Nanobody substitutions against a Klebsiella glycosyltransferase

A tryptophan, set in a β-strand beside a pair of isoleucines, is the most distinctive residue of this site. The target is a glycosyltransferase family 32 protein from Klebsiella pneumoniae, possibly just one domain of it, and the binder is a nanobody.

Target: MIPKIIHCIWLGGRELPALERKCIESWSIYNPDYKVIIWDEKNLVINDPEYNSAYEKKQWAYCADLARMKILYEYGGFYLDTDMEAIASFDNLLSYSFFAGKEDDEMINGAILGAEKDMNLYFLFMKK

Starting nanobody: QVQLVESGGGVVQPGRSLRLSCAASGSDFILVQMGWYRQAPGKQRELVASIRTLFGVTNYADSVKGRFTISRDNSKNTMYLQMNSLKPEDTAVYYCYARAYTGIIYRNGELDLYWGQGTQVTVSS

Predicted complex (target, then binder):
């Protein structure tokens, strides 16, 4: 089963804008027994030249792309971009080993992922 | 609620090796980092080595670089410190530590810090 953890990444040191805060709050409202982890410079440390180069260039979306697969590998759970609003519980998705939003889904263009821990997700970059 | 159980300390001659281990256990926690501090008689506690869960990023004190190696078990809540080429100045009590989230992190804001009880390492002829 997918663990009851929701991950997102917010880099650059700025405060979360009001819209993103509301989106994150919606995750807890509909999923009150899930842990929500906001990965930022305090808890996300990567010693990888590609990530470090992207971070220096302030390419926050690219940093998130590089980090989210490893986060899901290590912890499992769901990954959401901070601008994704929850409108229902994710409990019905827990029985999957892996879940990804499709481009034709209303919510996202590949911005939601769910996985059990220890799954190698690199194949997602190969299957676009 | 993280408990840390250390093992592997002892008395050895200079130039020999020891391997310390530390197992983290408990309920409802997400482990972010583990590591080792040491405290020699009459000295301040100092960081020896650390390893992050994500990407396995390590850090070492200058005094142990090249001699000590920190690693994690693939089952993931146990870490090891391989101590090679031990010197008398490595004599200390070695403390395992962990940083983990134990609540709803968005509302808590910071990692909690947990310590083991320590294991004695003595290097003498």
């Amino acid at each position: 089963m997918i663990p009851k953890i929701i991950h997102c990444i917010w880099l650059g040191g700025r405060e979360l804008p009001a819209l993103e805060r509301k989106c994150i709050e919606s995750w807890s409202i509909y999923n009150p027994d899930y842990k929500v982890i906001i990965w930022d410079e305090k808890n996300l440390v990567i010693n990888d030249p590609e990530y470090n180069s992207a971070y220096e260039k302030k390419q926050w979306a690219y940093c998130a792309d590089l980090a989210r697969m490893k986060i899901l590998y290590e912890y499992g759970g769901f990954y959401l971009d901070t601008d994704m609003e929850a409108i229902a519980s994710f409990d019905n998705l827990l029985s999957y080993s892996f879940f990804a939003g499709k481009e034709d889904d209303e919510m996202i263009n590949g911005a939601i992922l769910g996985a059990e821990k220890d799954m190698n997700l690199y194949f997602l970059f190969m299957k676009k | 609620q993280v408990q840390l159980v250390e093992s592997g300390g002892g008395v050895v001659q200079p130039g020999r090796s020891l391997r310390l281990s530390c197992a983290a256990s408990g309920s409802d926690f997400i482990l972010v980092q583990m590591g080792w501090y040491r405290q020699a008689p009459g000295k301040q506690r100092e960081l020896v080595a650390s390893i992050r869960t994500l990407f396995g990023v390590t850090n070492y004190a200058d005094s142990v670089k090249g001699r000590f190696t920190i690693s994690r078990d693939n089952s993931k809540n146990t870490m090891y410190l391989q101590m090679n080429s031990l010197k008398p100045e490595d004599t200390a009590v070695y403390y395992c530590y962990a940083r983990a989230y134990t609540g709803i992190i968005y509302r808590n804001g910071e990692l909690d810090l947990y310590w083991g009880q320590g294991t004695q390492v003595t290097v003498s002829s």

Numbering runs sequentially along each chain, without an antibody scheme. All structures, and all verdicts on binding, come from computation rather than measurement. Substitutions are in the nanobody, and each mutant is compared with the template, the best design so far.

(1) Changing aspartate 28 to tryptophan, leucine 31 to tyrosine and tyrosine 106 to proline is computed to be unfavorable. In the template, Asp28 (CDR1) forms a salt bridge with target Lys35, Leu31 makes a backbone hydrogen bond to target Tyr75, and Tyr106 (CDR3) pairs its backbone with target Val36. The mutant cannot be placed reliably. Losing the charge or proline's lack of an amide hydrogen could each contribute.

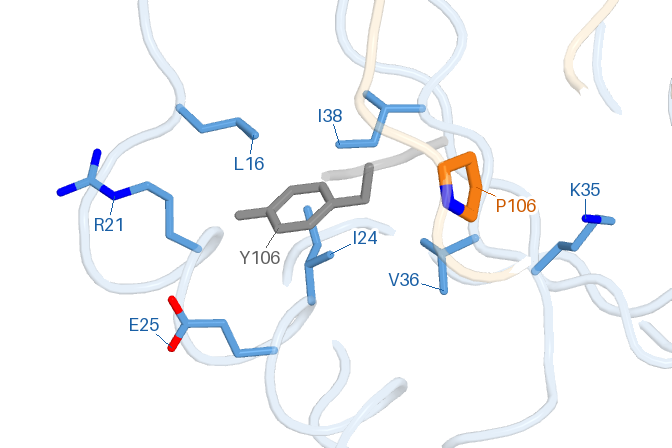
Tyrosine 106 to proline, laid onto the template's pose near target Ile24, Val36 and Ile38, with the old side chain gray, the new one orange and target residues blue. Each close-up shows one of several predicted models, with close polar atoms joined by dashes; the description keeps to bonds found in a majority of the models.

(2) Leucine 54 to tyrosine, in CDR2, ranks lower. The leucine nestles against Lys70, Ile71 and Glu74 of a target helix, while the mutant's position is uncertain. The larger, rigid ring probably fits this spot poorly.

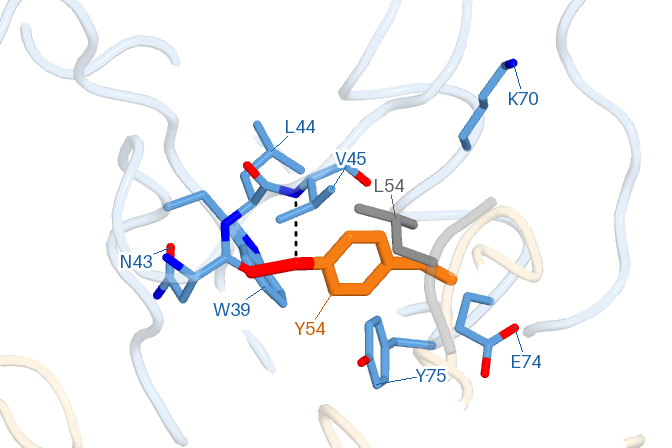
Leucine 54 to tyrosine, with target Lys70, Glu74 and Tyr75.

(3) Aspartate 28 to leucine is expected to reduce affinity. No dependable pose emerges. Leucine is similar in size but cannot pair with target Lys35, which suggests that the carboxylate matters.

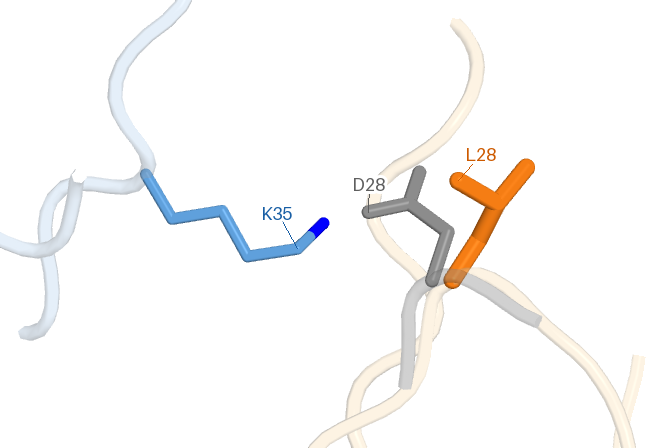
Aspartate 28 to leucine, laid onto the template's pose beside target Lys35.

(4) Tyrosine 101 to leucine with glycine 109 to threonine, both in CDR3, ranks higher. Tyr101 touches target Ile37 and hydrogen-bonds to Asn43, whereas Leu101 lies against Trp39 and Asn43. Thr109 adds a hydrogen bond to target Asp40 and a backbone one to Asn43, where glycine has no lasting contact. Nanobody Ile30 and Val32 also reach Trp39. Covering the indole plausibly helps, though neither substitution is tested alone. This mutant becomes the template.

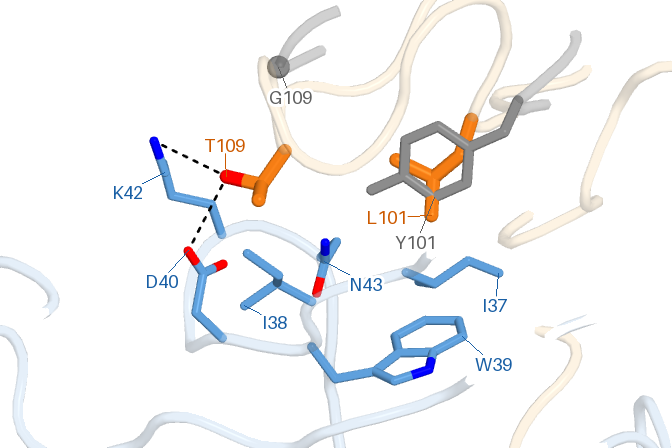
Tyrosine 101 to leucine and glycine 109 to threonine, with target Ile37, Trp39, Asp40 and Asn43.

(5) Arginine 52 to glutamate, arginine 107 to alanine and asparagine 108 to glycine together are computed to be strongly favorable. Position 52, in CDR2, rests on target Val45 before and after, and the new CDR3 residues merely graze the target. Nanobody Leu54 gains target Ile46 and framework Lys76 pairs with target Glu74, but Asp28 loses its salt bridge and Thr109 its bond to Asp40. These contacts do not explain so large a gain. All three substitutions are carried forward.

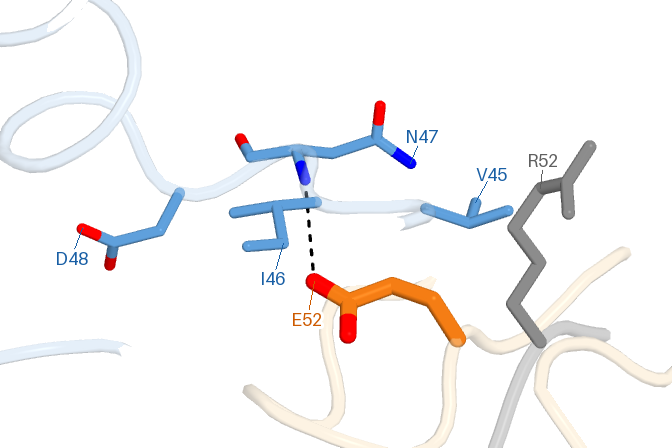
Arginine 52 to glutamate, with target Val45, Ile46, Asn47 and Asp48.

(6) With phenylalanine 55 to leucine, leucine 101 to proline and threonine 109 to leucine, predicted affinity falls sharply. The template's Phe55 (CDR2) lies against target Ile46, Asp48 and Lys70, Leu101 covers Trp39, and Thr109 only brushes Lys42 and Asn43. The mutant finds no convincing placement. Reduced nonpolar contact or a proline-distorted CDR3 could be responsible.

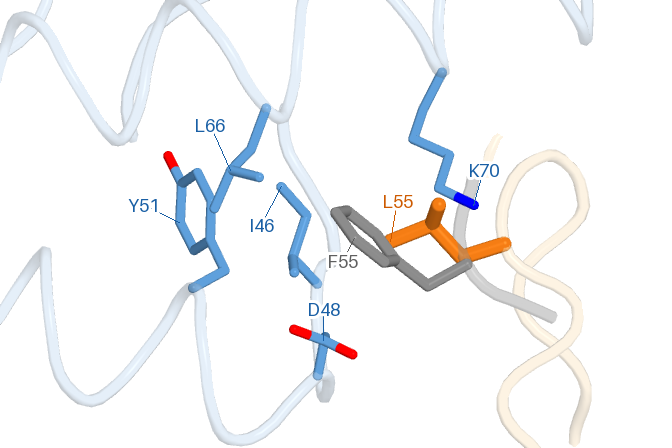
Phenylalanine 55 to leucine, laid onto the template's pose near target Ile46, Asp48, Leu66 and Lys70.

(7) The mutant combining isoleucine 30 to tyrosine, leucine 101 to phenylalanine and glycine 103 to threonine ranks lower. Tyr30 (CDR1) reaches target Ile5 but gives up the isoleucine's contacts with Ile37 and Trp39. Phe101 keeps Trp39 and trades Asn43 for Ile37. Thr103 (CDR3) loses the glycine's backbone hydrogen bond to target Lys35. Larger side chains may sit less well along this strand, though their separate effects are unknown.

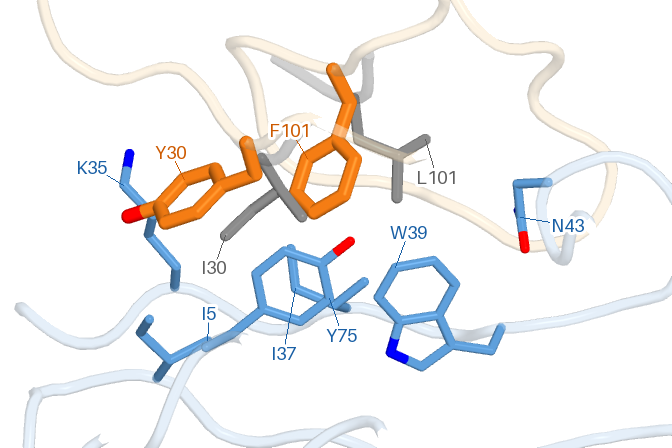
Isoleucine 30 to tyrosine and leucine 101 to phenylalanine, with target Ile5, Ile37, Trp39 and Tyr75.

(8) Glutamate 52 to tryptophan plus glycine 103 to tyrosine is computed to be very unfavorable. Large rings replace the glutamate beside target Val45 and the glycine bonded to Lys35, and the model no longer settles on a pose. Crowding at either place is a reasonable guess.

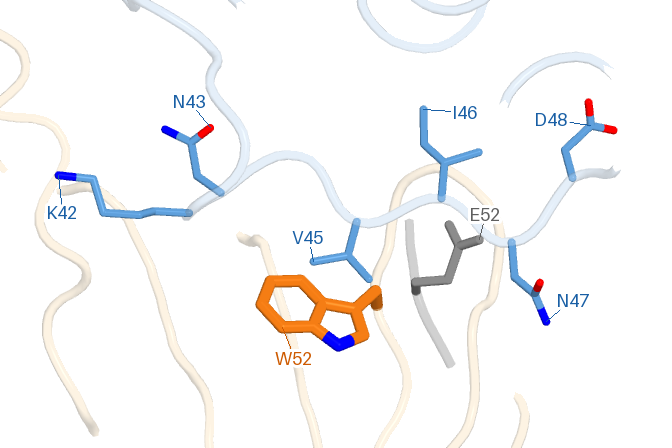
Glutamate 52 to tryptophan, with target Asn43, Val45 and Asn47.

(9) Isoleucine 105 to valine, in CDR3, leaves the ranking about the same. The isoleucine pairs its backbone with target Val36, while the valine instead touches Ile37, and nanobody Asp28 regains its salt bridge. Either β-branched residue seems to suit the strand. The template keeps isoleucine.

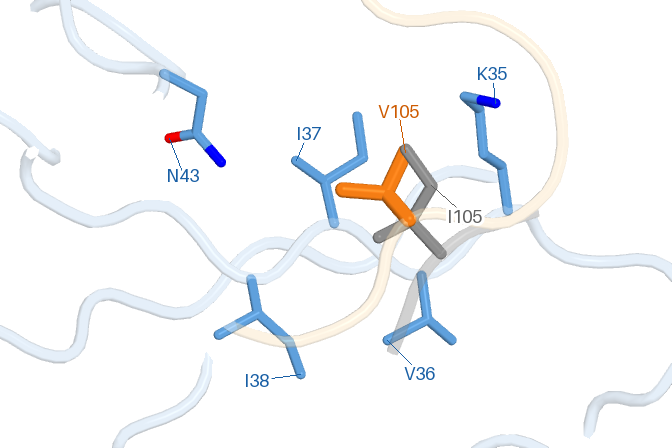
Isoleucine 105 to valine, with target Lys35, Val36 and Ile37.

(10) Leucine 54 to serine is expected to reduce affinity greatly. The template's leucine sits among target Ile46, Lys70, Ile71, Glu74 and Tyr75, and with serine the pose becomes unreliable. Together with the tyrosine result, this suggests a recess that needs a medium-sized nonpolar side chain.

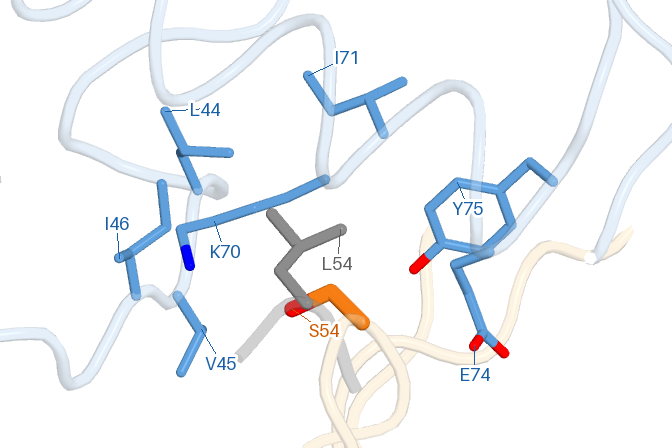
Leucine 54 to serine, with target Ile46, Lys70, Ile71, Glu74 and Tyr75.

(11) Glutamate 52 to lysine with tyrosine 106 to arginine ranks far lower. Lys52 still touches target Val45, but Arg106 loses the tyrosine's contact with Ile24 and only skims Ile38. Nanobody Lys76 also loses its salt bridges to target Glu74 and Asp118. Added positive charge may be unwelcome, which would agree with the gain when two arginines are removed in mutant 5.

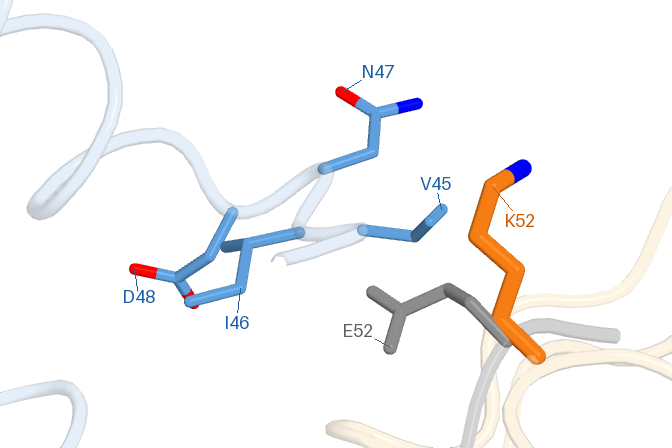
Glutamate 52 to lysine, with target Val45, Ile46, Asn47 and Asp48.

(12) Threonine 53 to aspartate, isoleucine 104 to threonine and tyrosine 106 to leucine are jointly computed to be highly unfavorable. Thr53 (CDR2) touches target Glu74 and hydrogen-bonds to Tyr75, whereas Asp53 lies over at Val45, Ile46 and Asn47, perhaps repelled by Glu74. Position 104 stays peripheral, and Leu106 exchanges target Ile24 for Val36. Nanobody Ile30 leaves Trp39, and Val32 and Glu52 leave Val45, so the binder appears to shift.

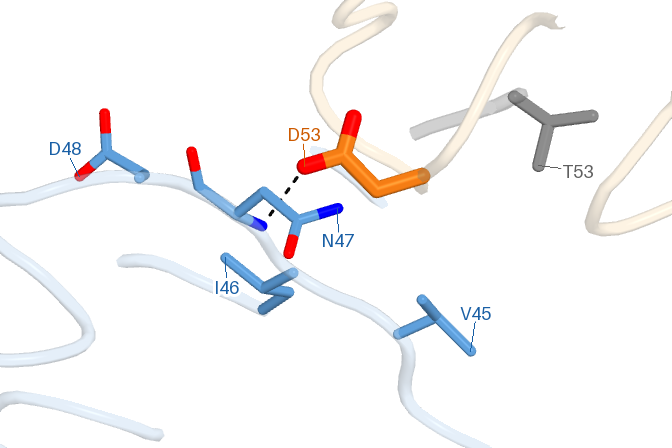
Threonine 53 to aspartate, with the old binder laid onto the new pose near target Val45, Ile46 and Asn47.

(13) Threonine 53 to isoleucine is computed to be roughly neutral. Isoleucine lies against target Glu74 and Tyr75 without the threonine's hydrogen bond, so that bond appears replaceable by nonpolar contact. The template retains threonine.

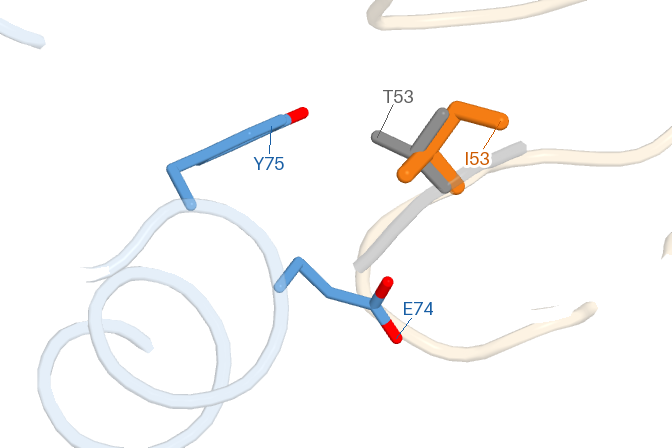
Threonine 53 to isoleucine, with target Glu74 and Tyr75.

(14) Aspartate 28 to tyrosine with glutamate 52 to serine ranks much lower. In the template, Asp28 makes a backbone hydrogen bond to target Lys35 and Glu52 leans on Val45. The mutant yields no trustworthy pose. Both carboxylates disappear at once, so the cost cannot be divided between them.

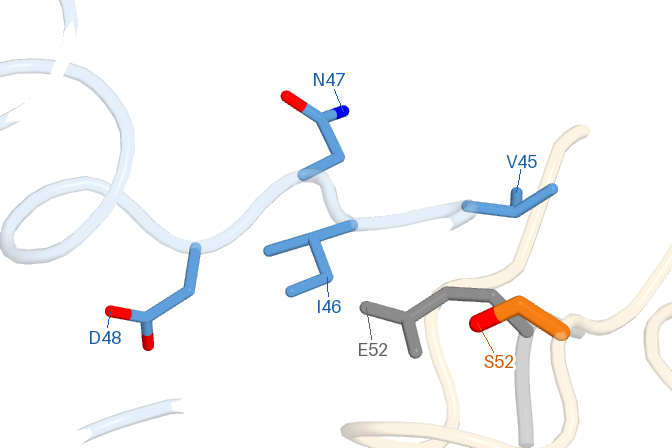
Glutamate 52 to serine, with target Val45, Ile46, Asn47 and Asp48.

(15) Valine 57 to glycine, in CDR2, is expected to enhance affinity. Valine presses against target Asn47, which glycine hardly reaches. Meanwhile nanobody Glu52 gains target Ile46, Phe55 gains Leu66, and Asp28 recovers its salt bridge, although Lys76 loses Glu74. Removing the side chain may let the loop settle more closely. This mutant becomes the template.

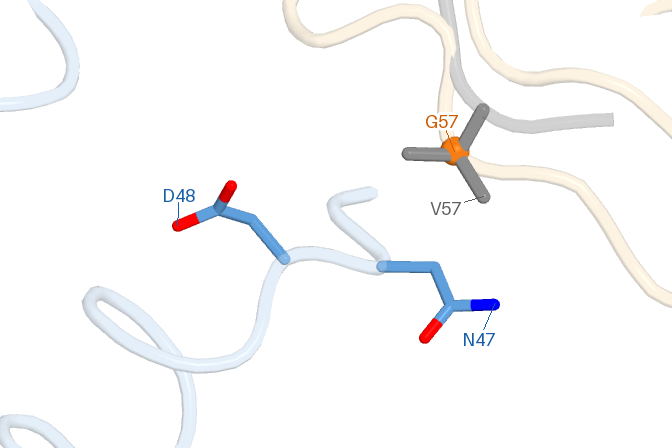
Valine 57 to glycine, with target Asn47 and Asp48.

The best design is mutant 15, which ranks far above the start and has a confidently predicted interface. It carries the substitutions of mutants 4, 5 and 15: Glu52, Gly57, Leu101, Ala107, Gly108 and Thr109.

Final nanobody: QVQLVESGGGVVQPGRSLRLSCAASGSDFILVQMGWYRQAPGKQRELVASIETLFGGTNYADSVKGRFTISRDNSKNTMYLQMNSLKPEDTAVYYCYARALTGIIYAGTELDLYWGQGTQVTVSS

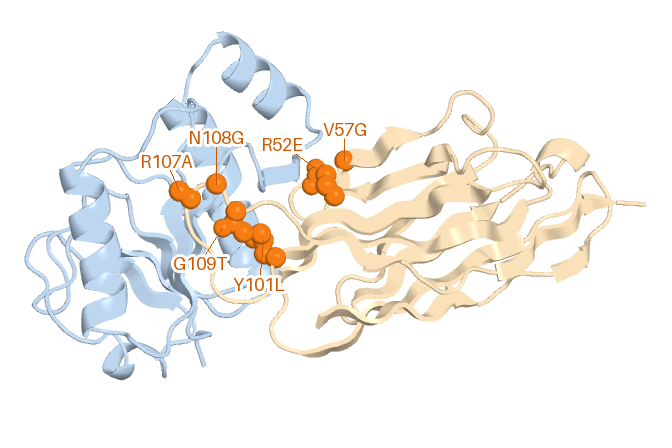
The final complex, with the target pale blue, the binder pale orange and side chains that differ from the start as orange spheres.

The predictions favor a binder that covers two neighboring nonpolar patches. At the target's helices, CDR2 supplies a medium aliphatic Leu54 against Ile71 and Tyr75, and an aromatic Phe55 against Ile46, Leu66 and Lys70, with threonine or isoleucine at 53. On the strand, the aliphatic Ile30, Val32 and Leu101 surround target Trp39, and isoleucine or valine serves at 105.

Around these patches, the favored design pairs Asp28 with target Lys35 and framework Arg72 with target Glu74. Glu52 lies over target Val45 and hydrogen-bonds to the backbone of Asn47, and glycines occupy 57 and 103.

The clearest things to avoid, by these predictions, are tyrosine or serine at 54 and a nonpolar replacement for Asp28. Positive or bulky residues at 52, aspartate at 53, larger residues at 30 and 103, and proline in CDR3 also look unfavorable, but that evidence comes only from combined substitutions.